Biochemist: A loop tryptophan stands out in the site on our target, a glutaredoxin family protein. The binder is an antibody Fv.

The target is: MAIPDVVLLTKADCHLCTEARAAVERVTKSLGVQWTEQRIDSDPQLQERFAEEIPVVLVNGIQRDFWKIDEERLTRTLKKVLES

The starting design is: VH: QVQLVQSGAEVKKPGASVKVSCKASGYNFKYSIIHWVRQAPGQGLEWMGRISVLYDTTKYAPRLQDRVTMTRDTSTSTVYMELSSLRSEDTAVYYCARQTKDDGPLGYWGQGTTVTVSS VL: DVVMTQSPLSLPVTLGQPASISCKSSQSLELFLVIGFLNWFQQRPGQSPRRLIYEISQRDSGVPDRFSGSGSGTDFTLKISRVEAEDVGVYYCMQHLYSPYTFGQGTRLEIK

This is the structural model for those sequences.
Amino acid sequence: MAIPDVVLLTKADCHLCTEARAAVERVTKSLGVQWTEQRIDSDPQLQERFAEEIPVVLVNGIQRDFWKIDEERLTRTLKKVLES
Amino acid sequence: QVQLVQSGAEVKKPGASVKVSCKASGYNFKYSIIHWVRQAPGQGLEWMGRISVLYDTTKYAPRLQDRVTMTRDTSTSTVYMELSSLRSEDTAVYYCARQTKDDGPLGYWGQGTTVTVSS
Amino acid sequence: DVVMTQSPLSLPVTLGQPASISCKSSQSLELFLVIGFLNWFQQRPGQSPRRLIYEISQRDSGVPDRFSGSGSGTDFTLKISRVEAEDVGVYYCMQHLYSPYTFGQGTRLEIK
């Protein structure tokens, strides 16, 4: 049984990040899945790649959503991982 | 139905500039990234850069960054690519291509705009 | 720049037979724990490119299941289980991890 690795990439001065944290928290809490936040501010390669897409949701290393997080889609993604 | 409709073919002299438009419809334009890719006759694909519509920020291929400018007009759902100081090697078909959170990079392409630079 | 090297560059295939295209990047397409920066495109004669595969192995909508993508790190493969006449065209891999985003040279698939 695979346990989803859920990561939210964020940065300083990110006006969409508050809503994204709340969305990820609601979905993961409802499924009993943990998640972590990774700031990109101290990593120049992550900044170069992701700053314009922040916030970004990763599930098992794959970008599944960015900017405004779709809770229904994230729920479906996490359920699929849990059921595999 | 998603559409990316590009402006018509252009014929230019060396040293001139060209500005190609890409009008988007059928999706939420604000939440997209538009890439530009060109293809010289008989050649492969070259990524030129992209513009984030949401943040109004750009990233350009270093080879072109001194000559390329990408802009967007949210009121008309249109992005523009302008290439200055044209040379014969800039003769190509120029494509816009869309990235959204739903379909990832370059998931939908415009029809292409032929730009011919002739002396 | 990350160099994407495709092989073969010319791929004559008998109808109904499998085809395989290799794409190798000059550096790993993994950053931190993030993966999925490899895509495949098809360009039929006289047409705009069309994305076939994104995130290494995910087929786009409307892409037949005879197309599959795989790989990791620096080594990626596009497979067609049974080539059909409509598959004629040029196939490109593309990385979108490091700017500038780069394509392979293209693989021309032809029916022999």

Structural biologist: Every structure and binding outcome here is computed, not measured. Numbering runs sequentially along each chain. I mark binder residues HC or LC, for heavy or light chain; unmarked residues, like that tryptophan, Trp67, are the target's.

Biochemist: The backbone of LC His96 hydrogen-bonds to Arg49. True or false: LC H96E strengthens binding.

Structural biologist: False; predicted binding is essentially unchanged. Glutamate keeps that bond and adds a salt bridge to Arg49, which may only repay the cost of shedding water.

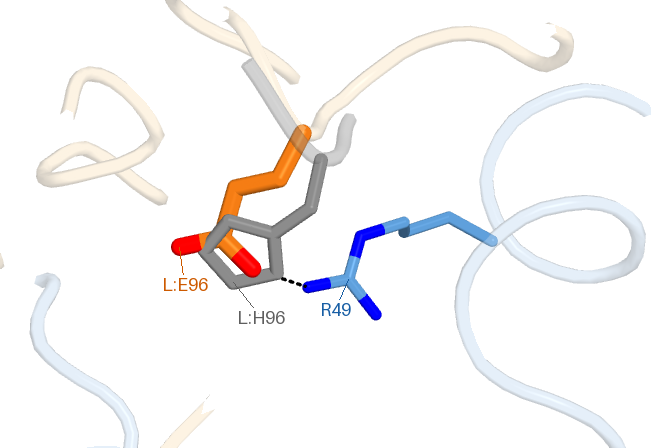
LC H96E beside Arg49, with the old side chain gray, the new one orange and target residues blue. Dashes in these pictures mark polar contacts in a single prediction; some don't hold up in repeat predictions, and the text doesn't count them.

Biochemist: HC Tyr31 rests against Trp67 and Lys68. Could HC Y31V boost affinity?

Structural biologist: No, modelled binding stays level. Valine retains only the Trp67 contact, suggesting that reaching Lys68 from here adds little.

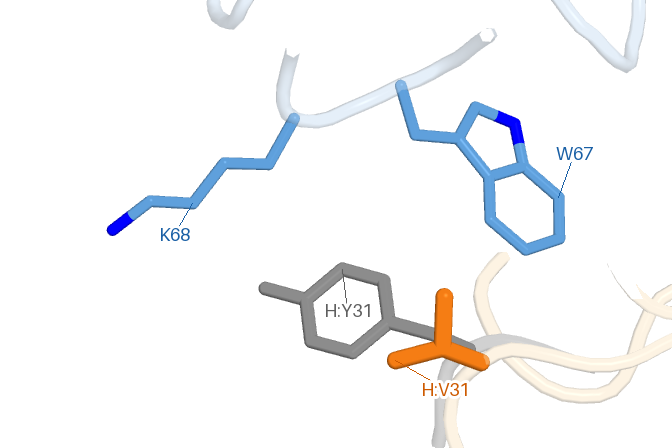
HC Y31V with target Trp67 and Lys68.

Biochemist: LC Leu31 contacts Gln45, Leu46 and Arg49, while LC Tyr98 grazes Gln45. How does LC L31W with LC Y98W stack up against the best design so far?

Structural biologist: Roughly level in the predictions. LC Trp31 keeps Gln45 and Leu46 but not Arg49, and LC Trp98 still only grazes Gln45. The bulk seems tolerated but unrewarded.

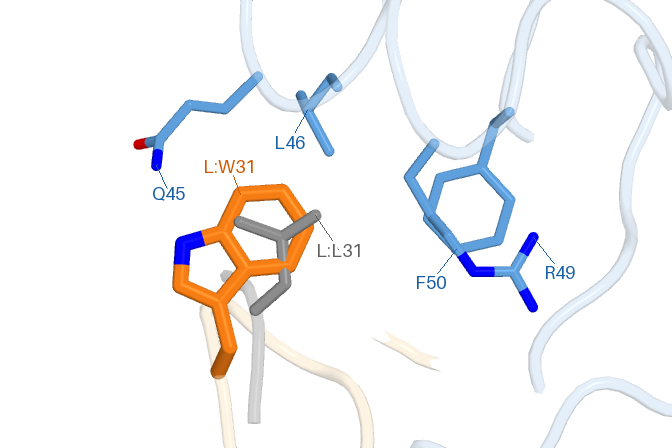
LC L31W with target Gln45, Leu46, Arg49 and Phe50.

Biochemist: HC Asp103, in CDR-H3, has no lasting target contact. True or false: HC D103T strengthens binding.

Structural biologist: True, predicted binding improves, and the mutation is carried forward. Threonine makes no lasting contact either, but HC Ile33 gains Phe66 and HC Ser52 gains Trp67, while HC Tyr55 and HC Thr57 give up contacts. The effect looks indirect, perhaps through loop shape or charge.

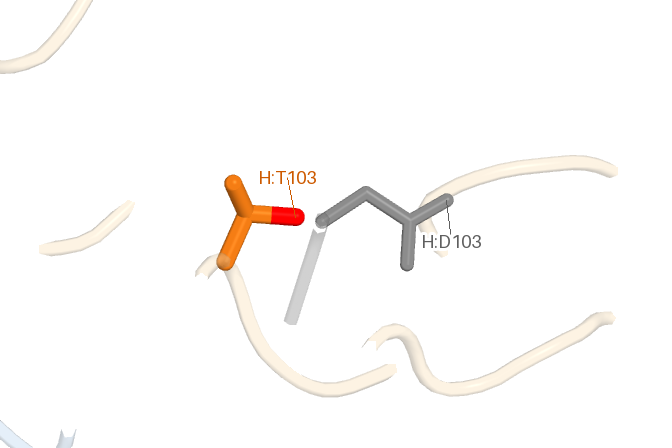
HC D103T, with the old binder overlaid on the new pose and no target residue near enough to draw.

Biochemist: LC Leu31 now lies against Gln45 and Leu46, and LC Leu97 against Arg49. Could LC L31T with LC L97D boost affinity?

Structural biologist: No, the pair is expected to reduce binding. LC Asp97 forms a salt bridge and backbone hydrogen bond with Arg49, but LC Thr31 only skims Gln45 and Arg49, and its neighbours lose Leu46 and Leu58. Lost hydrophobic packing may outweigh the charge pairing, though either mutation could be responsible.

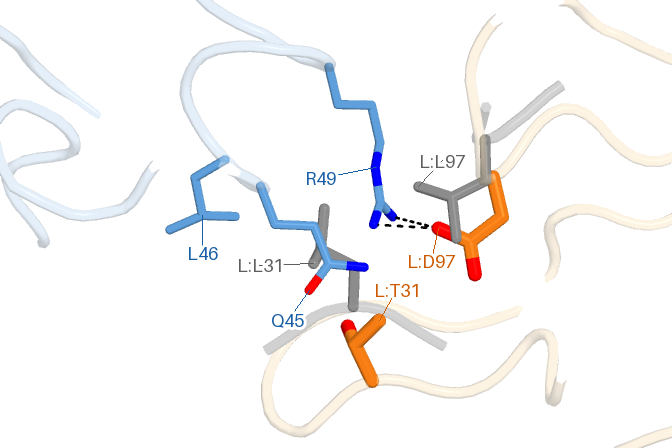
LC L31T and LC L97D with target Gln45, Leu46 and Arg49.

Biochemist: HC Tyr55 leans on Trp67. HC Lys101 salt-bridges Asp65, lies against Phe66 and hydrogen-bonds to the backbones of Phe66 and Lys68. Where does HC Y55Q with HC K101W stand?

Structural biologist: Far behind the best design so far in predicted binding. HC Gln55 touches Glu52 instead of Trp67, and HC Trp101 keeps only the Phe66 packing. Tryptophan cannot replace lysine's charged amine, a plausible cause, but removing the tyrosine ring may also cost.

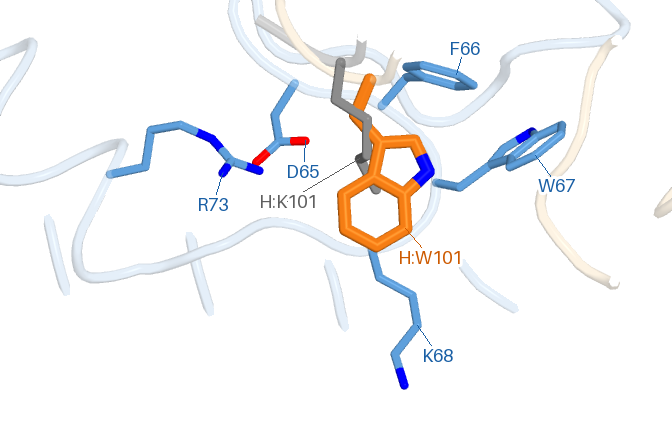
HC K101W with target Asp65, Phe66, Trp67, Lys68 and Arg73.

Biochemist: LC Leu31 touches Gln45 and Leu46, and LC Phe32 touches Gln38 and Leu46. True or false: LC L31F with LC F32I strengthens binding.

Structural biologist: False; computed binding hardly moves. LC Phe31 keeps both partners, while LC Ile32 has no stable contact and LC Leu33 picks up Gln38. The LC Phe32 ring appears dispensable.

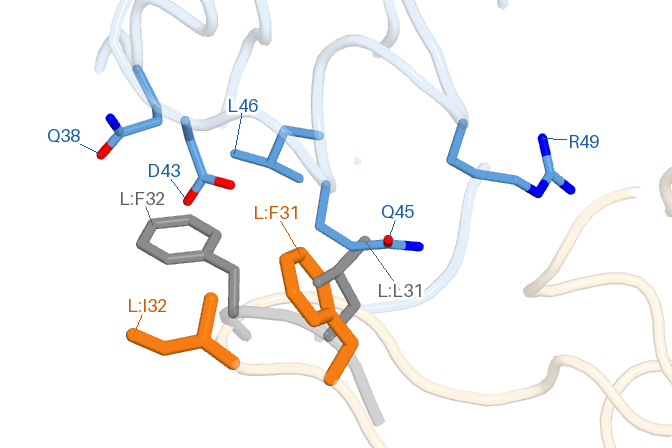
LC L31F and LC F32I with target Gln38, Asp43, Gln45, Leu46 and Arg49.

Biochemist: LC His96 now hydrogen-bonds to Arg49 through both backbone and side chain. Could LC H96D boost affinity?

Structural biologist: No, it is predicted to stay level. Aspartate keeps the backbone bond and forms a salt bridge, as glutamate does. Perhaps the backbone bond, common to all three residues, matters more than charge.

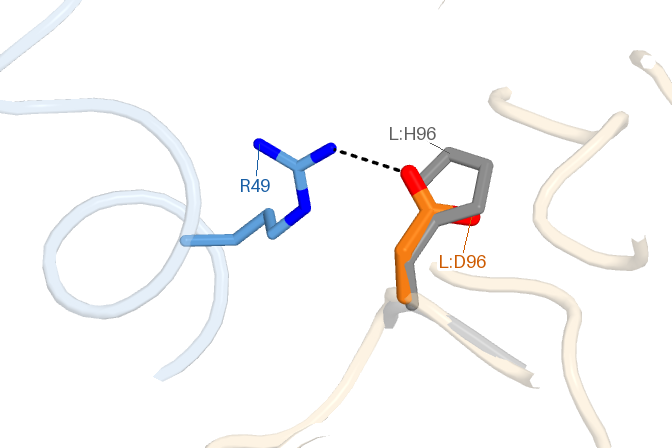
LC H96D with target Arg49.

Biochemist: LC Ile35 sits against Gly61 and Ile62, bonding backbone to backbone with Gly61. How does LC I35V compare with the best design so far?

Structural biologist: About even, as modelled. Valine loses the Gly61 packing but preserves the hydrogen bond and Ile62 contact, so the missing carbon seems unimportant.

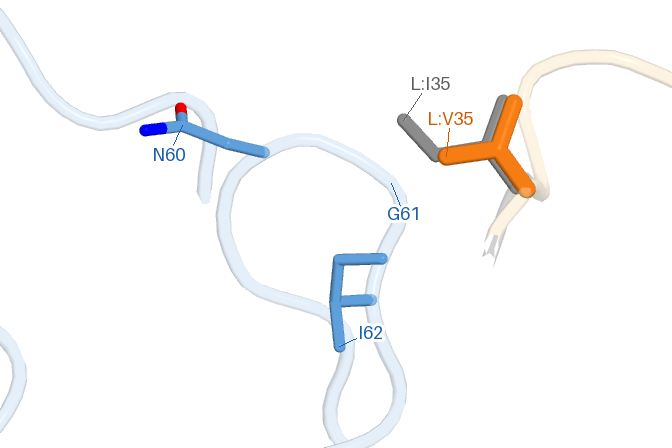
LC I35V with target Asn60, Gly61 and Ile62.

Biochemist: In CDR-L1, LC Glu30 has no stable contact and LC Leu33 just brushes Gly61. True or false: LC E30I with LC L33G strengthens binding.

Structural biologist: True, computed binding improves, and both are kept. Neither new residue holds the target, and the loop loses its Phe50 and Leu58 contacts and Gly61 hydrogen bond. However, HC Lys101 gains a backbone bond to Asp65, and HC Asp102 and LC Tyr54 engage Arg64. The binder may settle differently; the two mutations' contributions cannot be separated.

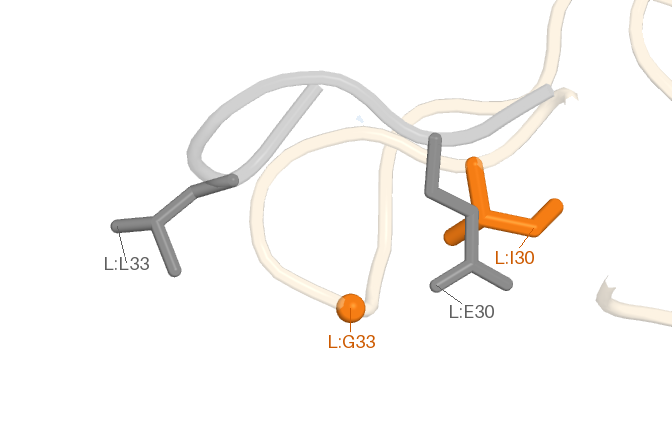
LC E30I and LC L33G, with the old binder overlaid on the new pose and no target residue near enough to draw.

Biochemist: LC Phe32 contacts Leu46, and LC Leu97 contacts Gln45 and Arg49. Could LC F32M with LC L97D boost affinity?

Structural biologist: No, predicted binding drops sharply. LC Met32 scarcely reaches Gln38, LC Asp97 trades its packing for a hydrogen bond to Gln45, and LC Tyr54 loses its bond to Arg64. Both trials containing LC L97D fare worse, which makes it the suspect, although neither isolates it.

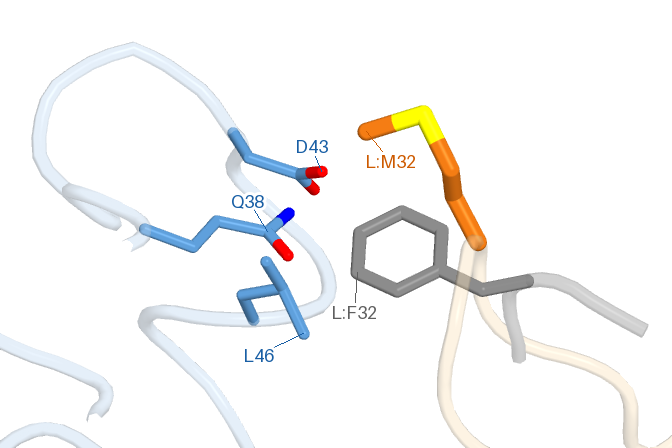
LC F32M with target Gln38, Asp43 and Leu46.

Biochemist: HC Ser32 grazes Trp67, and LC Ile35 now only brushes Leu58 and Gly61. How does HC S32T with LC I35L stack up?

Structural biologist: Predicted binding is roughly level with the best design so far. HC Thr32 remains marginal, while LC Leu35 settles against Leu58 and Gly61. That LC position seems to accept similar aliphatic residues interchangeably.

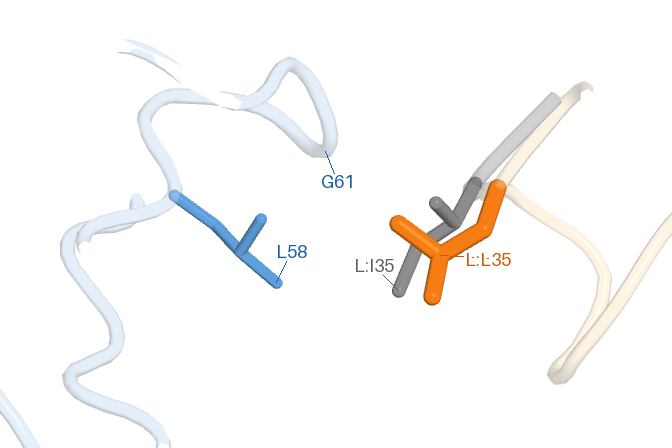
LC I35L with target Leu58 and Gly61.

Biochemist: HC Thr100 lightly touches Gln63 and Phe66, and LC Phe32 rests on Leu46. True or false: HC T100P with LC F32P strengthens binding.

Structural biologist: True, predicted binding improves greatly, and both are carried forward. HC Pro100 only skims Phe66, and LC Pro32 has no lasting contact. Nearby, HC Lys101 adds packing against Asp65, LC Val34 regains Phe50 and LC Ile35 recovers its Gly61 bond, though HC Gln99 and LC Glu55 lose contacts. Proline restricts the backbone, so either or both may hold their loops in a favorable shape.

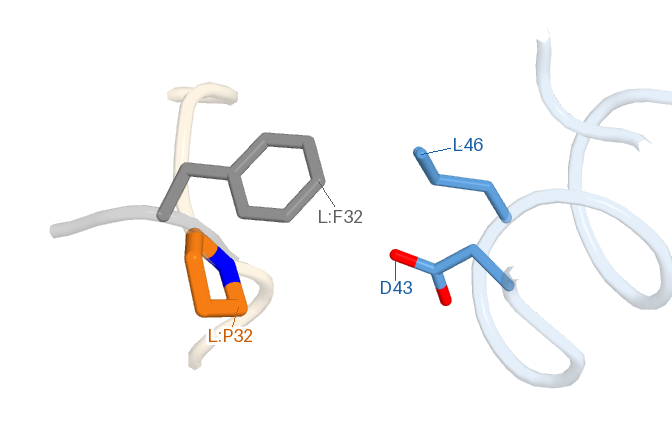
LC F32P with target Asp43 and Leu46.

Biochemist: HC Leu54 lies against Trp67, and LC Gly33 grazes Leu58 and Gly61. Could HC L54D with LC G33T boost affinity?

Structural biologist: No, modelled binding weakens. HC Asp54 still meets Trp67, and LC Thr33 gains a Gln38 hydrogen bond and Leu58 packing, so the contacts don't readily explain it. A carboxylate against the indole may be costly, or CDR-L1 may prefer glycine's backbone freedom.

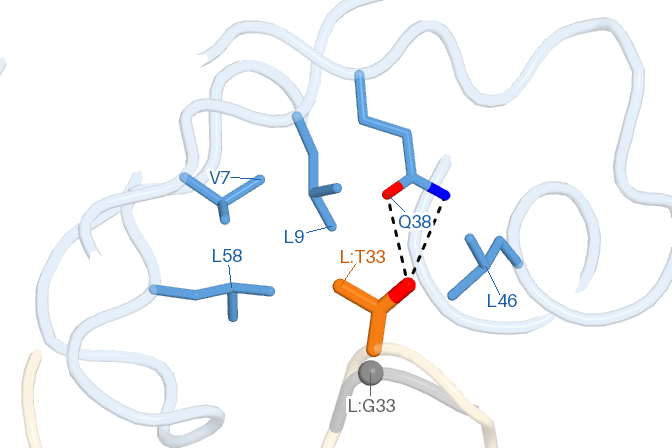
LC G33T with target Val7, Leu9, Gln38, Leu46 and Leu58.

Biochemist: HC Ser52 contacts Trp67, and LC Tyr98 brushes Gln45. How does HC S52Y with LC Y98A compare with the best design so far?

Structural biologist: Roughly level, by prediction. HC Tyr52 reaches Glu52 as well as Trp67, and LC Ala98 has no stable contact. HC Arg50 loses its Glu53 salt bridge, possibly offsetting the added packing.

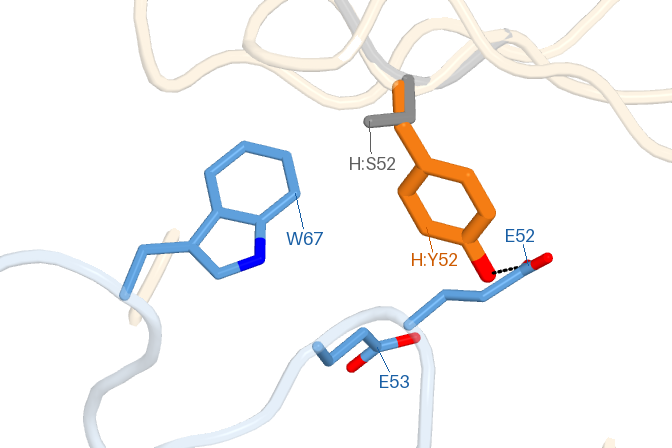
HC S52Y with target Glu52, Glu53 and Trp67.

Biochemist: Which design is best overall?

Structural biologist: The one carrying HC T100P, HC D103T, LC E30I, LC F32P and LC L33G. Its predicted binding is far better than the start's, and its interface is modelled with confidence.

Its sequence is: VH: QVQLVQSGAEVKKPGASVKVSCKASGYNFKYSIIHWVRQAPGQGLEWMGRISVLYDTTKYAPRLQDRVTMTRDTSTSTVYMELSSLRSEDTAVYYCARQPKDTGPLGYWGQGTTVTVSS VL: DVVMTQSPLSLPVTLGQPASISCKSSQSLILPGVIGFLNWFQQRPGQSPRRLIYEISQRDSGVPDRFSGSGSGTDFTLKISRVEAEDVGVYYCMQHLYSPYTFGQGTRLEIK

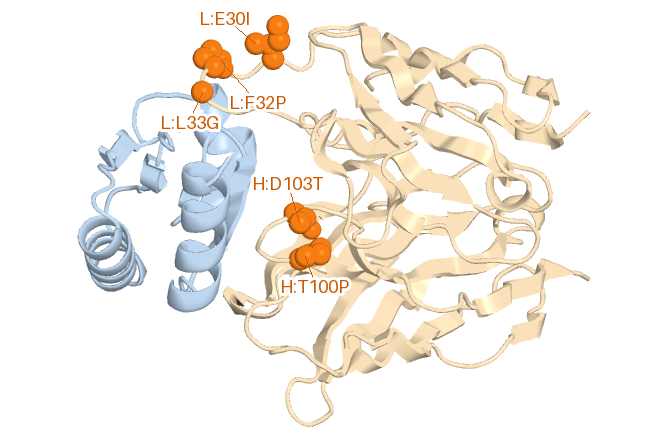
The whole final complex, target pale blue and binder pale orange, with side chains that differ from the start as orange spheres.

Biochemist: So what does this target want from a binder?

Structural biologist: The predictions favor aromatic and aliphatic side chains around Trp67, supplied by HC Tyr31, HC Ile33, HC Leu54 and HC Tyr55. They favor positive charge at HC Lys101, for Asp65 and the adjoining backbone, while HC Arg50 pairs with Glu52 and Glu53, and HC Asp102 and LC Tyr54 hold Arg64. The helix from Gln45 to Phe50 appears to suit sizeable hydrophobic residues, such as LC Leu31, LC Phe37 and LC Leu97.

The computed gains come with residues that hardly touch the target, including prolines and a glycine that probably shape CDR-H3 and CDR-L1. Extra bulk and new salt bridges to Arg49 bring no evident benefit. Though the evidence comes from paired mutations, the predictions favor keeping HC Lys101 and avoiding polar or acidic replacements for LC Leu31, LC Leu97, HC Leu54 and HC Tyr55.